An arginine on one of the target's helices stood out in this site, because it both hydrogen-bonded to the binder's backbone and packed against its tail. The target was a bacterial cyclic nucleotide-binding protein, and the binder a 77-residue minibinder.

Target sequence: MKQSIEALQGTAAFAGISEDALRFLLERSHVITVPRGHVFFRERDHGDTLFLLEEGAVEIFKTRDGIRRDVGALSEGDCFGEMALLSITDRSATVMATEPCVCLELSNRALFALYERDVGQFALVVMNLGREVCRRLRDLNEVLLSQAVAQAYAGLGEDAPPIPQGPIDAS

Starting binder: DSEEDALKLLRKINFKKLSPEEKVHLIIYMVVAIAVSPDAYDELKELIDSGASPSEIIDYARDTFEENGVDLDDLFY

In silico complex, binder last:
């Protein structure tokens, strides 16, 4: 219990969340342990829970036109399935364990119960997720900009200056 | 930053009539809109100050980030 609380407070989703609020959520959550290769959910599955990855790693992918497109990977401290907070219960990607995992599974109902207990703590959790969305927006924009710059340089031909590769973003 | 700006605006909104889901939509959509549009904070503030309904604020914020090319399916897993 204490170890799980300290680990949760160190994650992006629960940064700054009080110990009392975390205990409240833990009492309304489930710890699951799964082996490598476990599929937490598939794209278009129905689900109203989110997962916090306490141990292990997962990969995330989507399928478009029959082709698997890797979206990313998550590790200890990351969460997934958070669309459930928006009451969007169709999963937007497939999430699969790439090693044995220990996860905290939390329903949107438990998060909304926190709202009734402590609206300030509920708001902090949602703002932490908003912060993560902003981070993901920055990462996506950097990829799209790099691709656009590469395409522009290819269109200019042999006279184009060298394309900067992989700028470092400290944020 | 966009999070602090969203909090400033949220303090102006009467949350009593909103479902928890609507509160999440307000918070997330306002944060995203403010992050991608330089005019969003002032426009949202004017909407709120003029007495716009929560659904009007959510719709504005969603329209704003969608017009800037953001799809929520790309941001959440």
């Amino acid at each position: 219990m204490k170890q799980s609380i300290e680990a949760l407070q160190g994650t992006a989703a629960f940064a700054g969340i009080s110990e009392d609020a975390l205990r409240f959520l833990l009492e309304r959550s489930h710890v699951i342990t799964v082996p490598r290769g476990h599929v937490f959910f598939r794209e278009r599955d129905h689900g109203d829970t989110l997962f916090l990855l306490e141990e292990g790693a997962v990969e995330i992918f989507k399928t478009r036109d029959g082709i698997r497109r890797d979206v990313g990977a998550l590790s200890e401290g990351d969460c997934f399935g958070e669309m459930a907070l928006l009451s969007i219960t169709d999963r937007s990607a497939t999430v699969m364990a790439t090693e044995p995992c220990v996860c905290l599974e939390l329903s949107n109902r438990a998060l909304f119960a926190l709202y009734e207990r402590d609206v300030g703590q509920f708001a902090l959790v949602v703002m932490n997720l908003g912060r993560e969305v902003c981070r993901r927006l920055r990462d996506l924009n950097e990829v799209l900009l790099s691709q656009a710059v590469a395409q522009a340089y290819a269109g200019l031909g042999e006279d184009a200056p060298p394309i900067p590769q992989g700028p470092i973003d400290a944020s | 930053d966009s999070e602090e700006d969203a909090l400033k605006l949220l303090r102006k909104i009467n949350f009593k009539k909103l479902s928890p889901e609507e509160k999440v939509h307000l918070i997330i959509y306002m944060v995203v809109a403010i992050a991608v549009s330089p005019d969003a904070y002032d426009e949202l503030k004017e909407l709120i100050d003029s007495g716009a309904s929560p659904s009007e604020i959510i719709d504005y914020a969603r329209d704003t980030f969608e017009e800037n090319g953001v799809d929520l399916d790309d941001l959440f897993y």

All structures and outcomes here were computed by predicting the complex, and none was measured.

That arginine, R136, lay beside a largely hydrophobic target surface that included L86, F122, V126, M127 and V133. The binder laid its second helix across this surface, with its first helix near target R131. Each design was compared with the parent sequence, the best one up to that point. Swapped positions always belong to the binder, and the residues they touch to the target.

## Design 1

V to A at position 32 was paired with D to E at position 74. V32 had grazed V133 and L137, and D74 had formed a salt bridge with K62. The swaps made predicted binding no different, and the parent stayed. A32 still brushed V133, while E74 lost the bridge, suggesting that this charge pair contributed little.

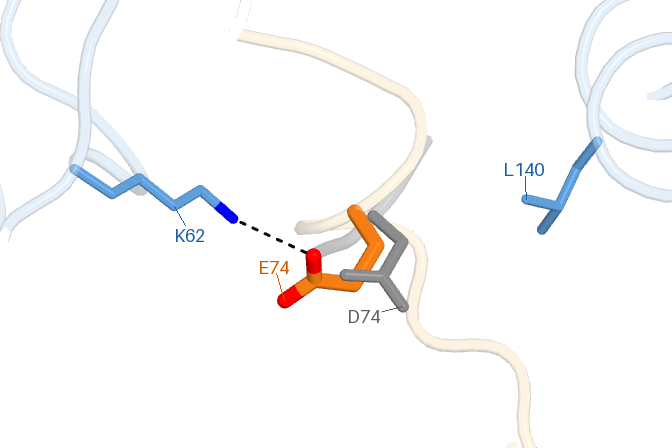
D to E at position 74 near target K62 and L140, with the old side chain gray, the new one orange and target residues blue. Throughout, dashed lines are the polar contacts of just the one model drawn; the text follows the consensus of the predictions, so the two can differ.

## Design 2

The swaps were V to W at position 24 and F to W at position 76. V24 had nestled among L85, L86, F112, F122 and V126, and F76 against E82, M83, L86 and V133. Introducing both brought a decline in predicted binding, and they were dropped. The complex could not be modelled reliably, so the new contacts were unknown. Crowding by either large ring was a plausible cause.

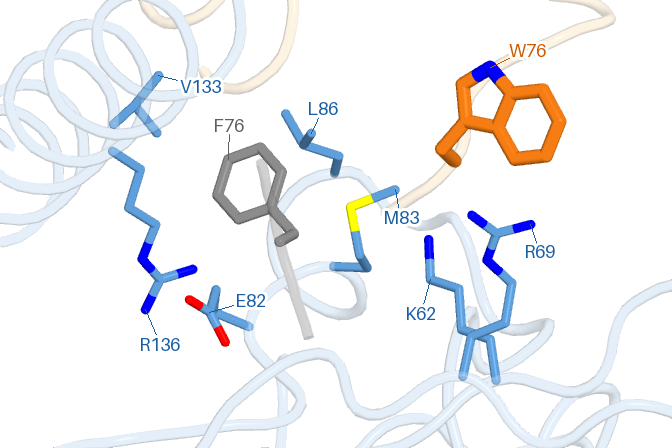
F to W at position 76, laid onto the parent's pose, near target E82, M83, L86 and V133.

## Design 3

This design combined F to W at position 15 with D to Q at position 73. F15 had only brushed Y115, and the backbone of D73 had hydrogen-bonded to K62. The variant probably bound as strongly as the parent, according to the model, and was not kept. W15 found no lasting contact, and Q73 touched S92 and bonded to it through its backbone, perhaps an even trade.

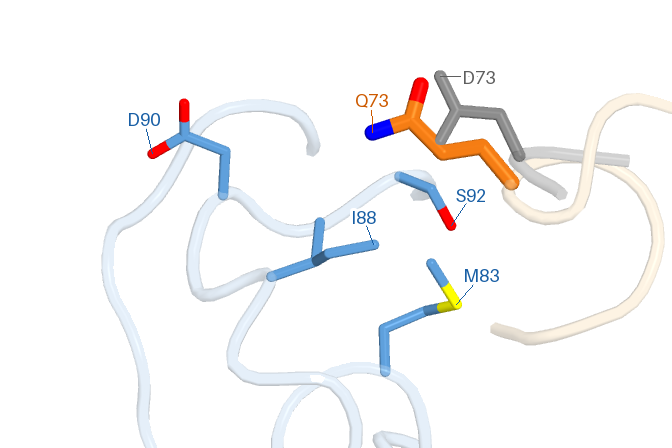
D to Q at position 73, near target M83, I88, D90 and S92.

## Design 4

S to P at position 2 came with H to K at position 25. S2 had skimmed C134, while H25 had rested on L86 and hydrogen-bonded to its backbone. The variant was expected to keep the affinity of the parent, which remained in place. P2 had no stable contact, and K25 kept the packing without the hydrogen bond, so that bond appeared dispensable.

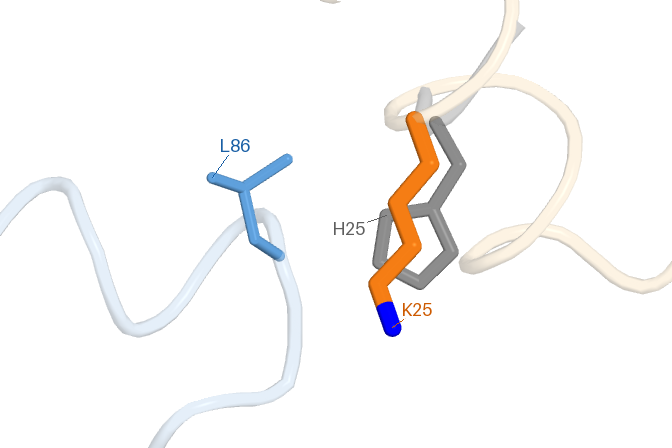
H to K at position 25, beside target L86.

## Design 5

The swaps were K to M at position 23 and L to V at position 75. K23 had packed against Y115 and hydrogen-bonded to it. L75 had touched V133, R136 and L137, with a backbone hydrogen bond to R136. Engineered into the parent sequence, the pair greatly tightened predicted binding, and this became the new parent.

V75 kept the leucine's contacts. M23 gave up the hydrogen bond but reached V119, F122 and A123 as well as Y115, and the backbone of binder L18 now bonded to Y115. Methionine is flexible like lysine but uncharged, so it plausibly suited this nonpolar patch better, although neither swap was tested alone.

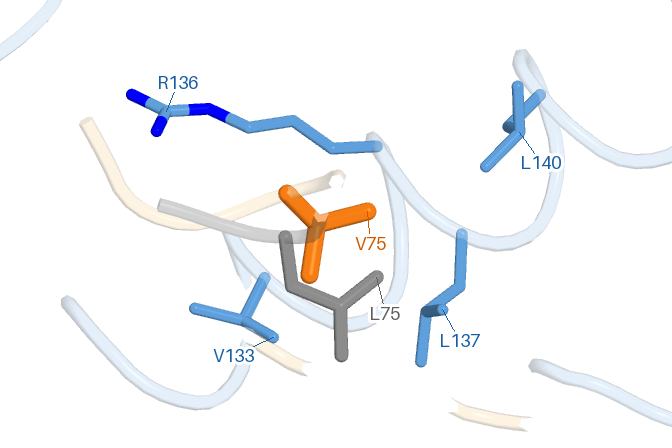
L to V at position 75, near target V133, R136, L137 and L140.

## Design 6

V to Y at position 24 was joined by D to Q at position 73. V24 had touched L85, L86, F122 and V126, while D73 had met S92 and, through its backbone, K62. The swaps made predicted binding weaker and were discarded. Y24 hydrogen-bonded to the backbone of E82 but lost F122, and Q73 kept only S92. Since Q73 had been tolerated earlier, the bulky tyrosine was the likelier cause.

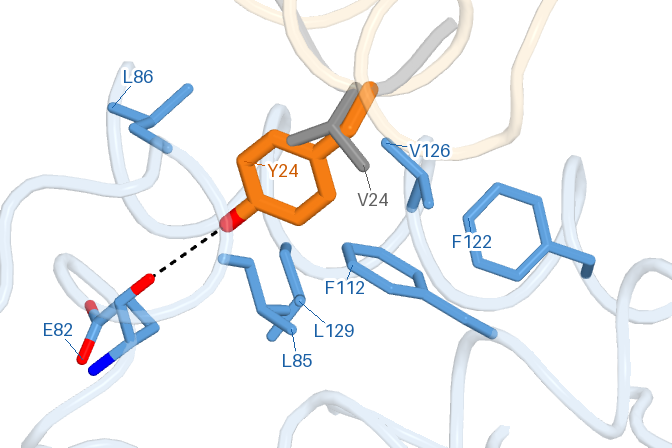
V to Y at position 24, among target E82, L85, L86, F122 and V126.

## Design 7

This design carried V to R at position 24 and N to Q at position 68. V24 had occupied its hydrophobic pocket, and N68 had made no regular contact. Introducing them produced a steep decline in predicted binding, so the parent stood. Q68 also stayed off the target. R24 hydrogen-bonded to S87, N108 and the backbone of L85, but left L86 and V126. The new bonds probably could not repay the lost packing and the cost of a charge in nonpolar surroundings.

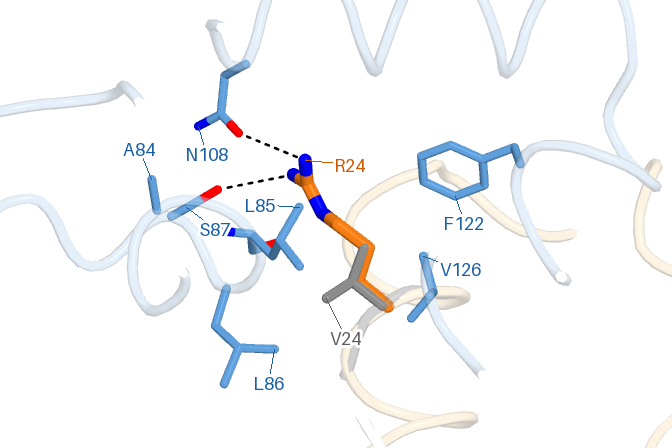
V to R at position 24, near target L85, L86, S87, N108 and F122.

## Design 8

F to Y at position 15 accompanied P to G at position 20. The backbone of F15 had bonded to Y115, and P20 had leaned on F112, Y115 and F122. In the model the variant bound about as strongly, and it was set aside. Y15 lost contact and G20 only skimmed the three rings. Binder V24 picked up F112, which may have compensated.

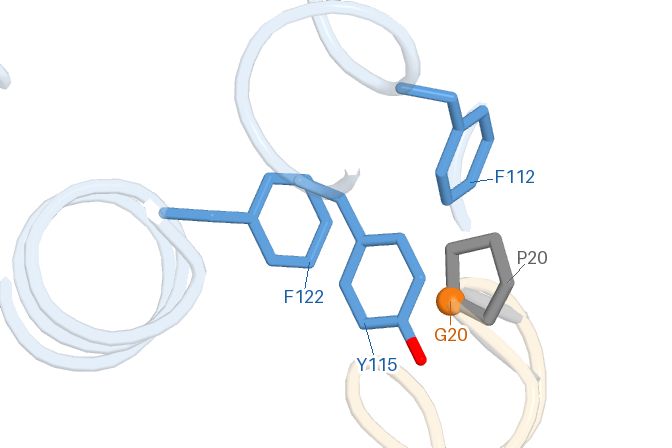
P to G at position 20, beside target F112, Y115 and F122.

## Design 9

The swaps were V to L at position 31 and A to E at position 35. V31 had lain against M127 and G130, and A35 had hardly reached C134. The variant was predicted to gain affinity and became the parent sequence. L31 kept the same partners, while E35 packed against C134 and R138 and formed a salt bridge with R138. That charge pair was the most visible explanation, though the larger leucine may have helped.

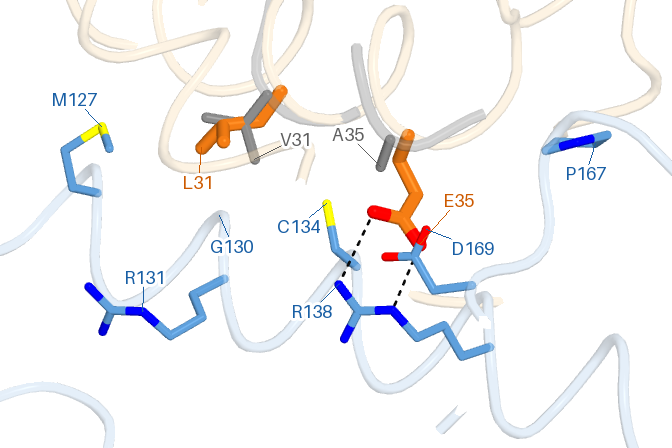
V to L at position 31 and A to E at position 35, near target M127, G130, C134 and R138.

## Design 10

E to D at position 3 was paired with E to G at position 21. E3 had touched M127 and formed a salt bridge with R131, and E21 had hydrogen-bonded to S87. Built into the parent, the swaps preserved predicted binding but were not adopted. The shorter D3 still bridged to R131. G21 merely brushed F112, suggesting that the bond to S87 mattered little.

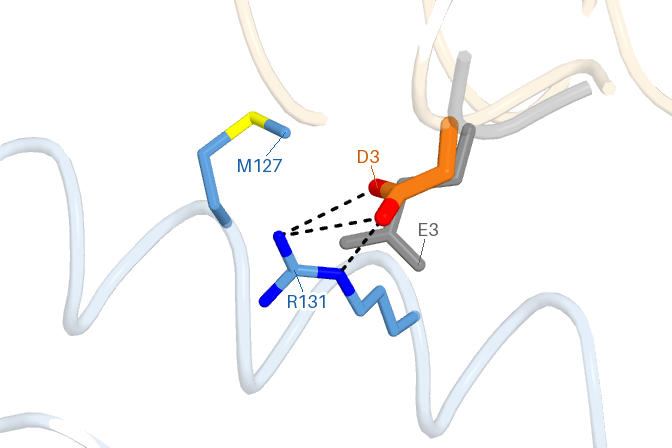
E to D at position 3, near target M127 and R131.

## Design 11

This design combined S to A at position 2 with F to W at position 76. S2 had lacked a consistent contact. F76 had packed against E82, M83, L86 and V133, its backbone bonded to S92. The swaps left predicted binding no different, and the parent was retained. A2 stayed clear, while W76 added L129 and lost the S92 bond. This pocket apparently had room for tryptophan, which pointed to W24 as the likelier problem in design 2.

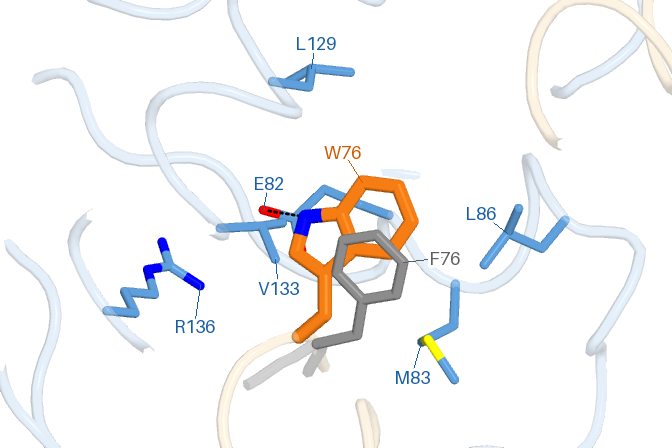
F to W at position 76, among target E82, M83, L86, L129 and V133.

## Design 12

V to E at position 32 came with L to I at position 72. V32 had packed against L137, and L72 had lightly touched L86 and V133. Introducing them gave a large decline in predicted binding, and both were dropped. E32 lay against V133 and L137, and I72 met M83. With alanine tolerated at 32 earlier, a carboxylate between nonpolar residues was the likely penalty, though I72 could not be excluded.

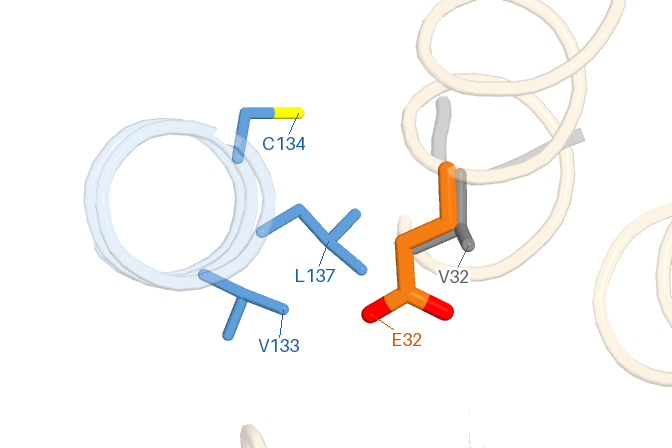
V to E at position 32, near target V133, C134 and L137.

## Design 13

The swaps were P to K at position 20 and V to G at position 24. P20 had touched F112, Y115 and F122, and V24 had met L85, L86, F122 and V126. The variant probably bound less strongly, by prediction, and was not kept. K20 lost F122, and G24 only grazed L86 and V126. Glycine likely left the pocket empty and may have loosened the helix. With the larger residues tried at 24, this suggested a need for a compact nonpolar side chain.

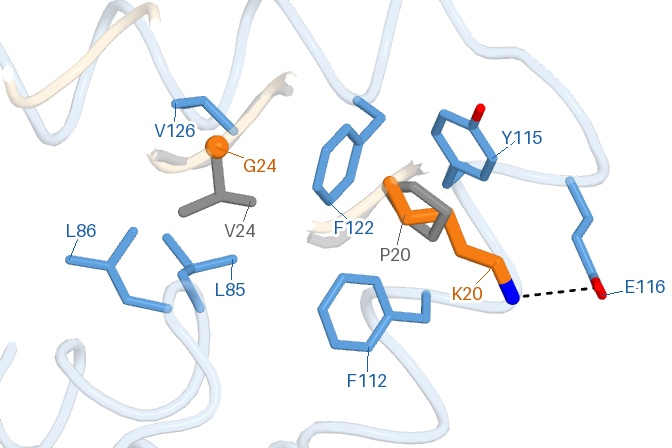
P to K at position 20 and V to G at position 24, near target L86, F112, Y115, F122 and V126.

## Design 14

E to F at position 3 was joined by F to M at position 76. E3 had touched M127 and bridged to R131, and F76 had sat among E82, M83, L86 and V133. The variant was expected to gain affinity, and it took over as parent. F3 packed against R131, M76 kept all the phenylalanine's contacts, and binder F15 reached M127. An aromatic ring can lie favorably along an arginine, and methionine can adapt to a pocket, so either swap could have contributed.

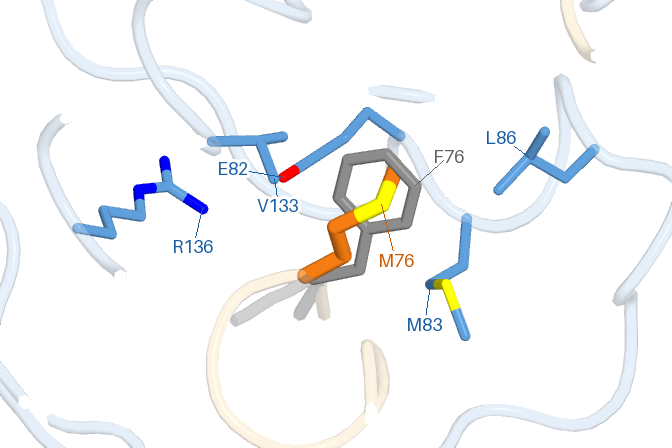
F to M at position 76, among target E82, M83, L86, V133 and R136.

## Design 15

This design carried S to R at position 19 and D to H at position 73. S19 had held no contact, and D73 had rested on S92. Placed in the parent sequence, the swaps preserved predicted binding and went no further. R19 stayed off the target. H73 added M83 and a backbone bond to K62, perhaps offset by binder M76 losing its bond to S92.

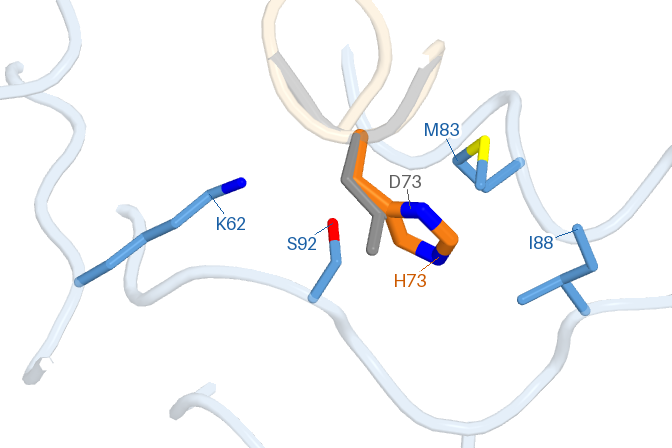
D to H at position 73, near target K62, M83, I88 and S92.

## Design 16

Y to R at position 29 accompanied E to R at position 35. Y29 had packed against L86, and E35 had touched C134 and bridged to R138. The swaps made predicted binding weaker, so the parent stayed. R29 lost the target, and R35 kept only C134. Putting a positive charge near R138 probably hurt, as may the lost packing on L86.

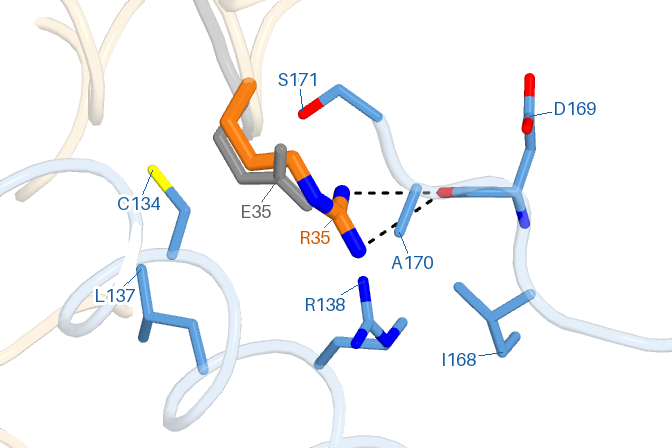
E to R at position 35, near target C134, L137 and R138.

## Design 17

The swaps were L to M at position 72 and D to S at position 73. L72 had brushed L86 and V133, and D73 had touched S92. Introducing them brought no shift in predicted binding, and the parent was kept. M72 skimmed M83 and V133, S73 hydrogen-bonded to K62, and binder D74 formed salt bridges with target K62 and R69. These polar contacts may have been too exposed to water to add much.

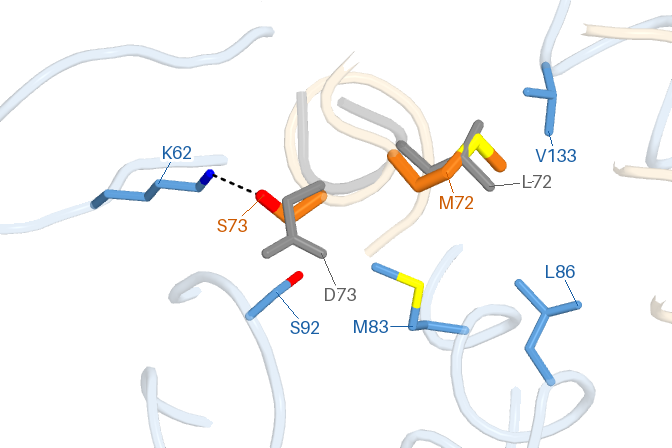
D to S at position 73 and L to M at position 72, near target K62, M83, L86, S92 and V133.

## What the predictions favored

Design 14 was the best overall, with a confidently modelled interface and far stronger predicted binding than the start. It carried F3, M23, L31, E35, V75 and M76, all acquired in pairs.

Final binder: DSFEDALKLLRKINFKKLSPEEMVHLIIYMLVAIEVSPDAYDELKELIDSGASPSEIIDYARDTFEENGVDLDDVMY

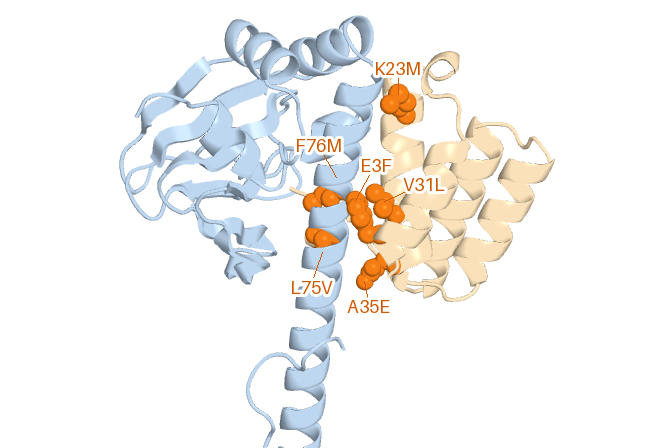
The whole final complex, with the target pale blue, the binder pale orange and side chains that differ from the start as orange spheres.

The predictions favored a nonpolar core on the binder's second helix: methionine at 23 against target Y115, V119, F122 and A123, compact valine at 24 among L85, L86, F122 and V126, and leucine at 31 over G130. At the edges, they favored an acid at 35 facing R138 and accepted an acid or phenylalanine at 3 beside R131. In the tail, valine at 75 held R136 and L137, while 76 took a sizable hydrophobic residue, with methionine in the best design. Binder I27 and Y77 also carried contacts but were never varied.

Extra polar contacts around target K62 brought no predicted gain. The choices to avoid, each seen alongside a second swap, were bulky, charged or absent side chains at 24, an acid at 32, and arginines at 29 and 35 together.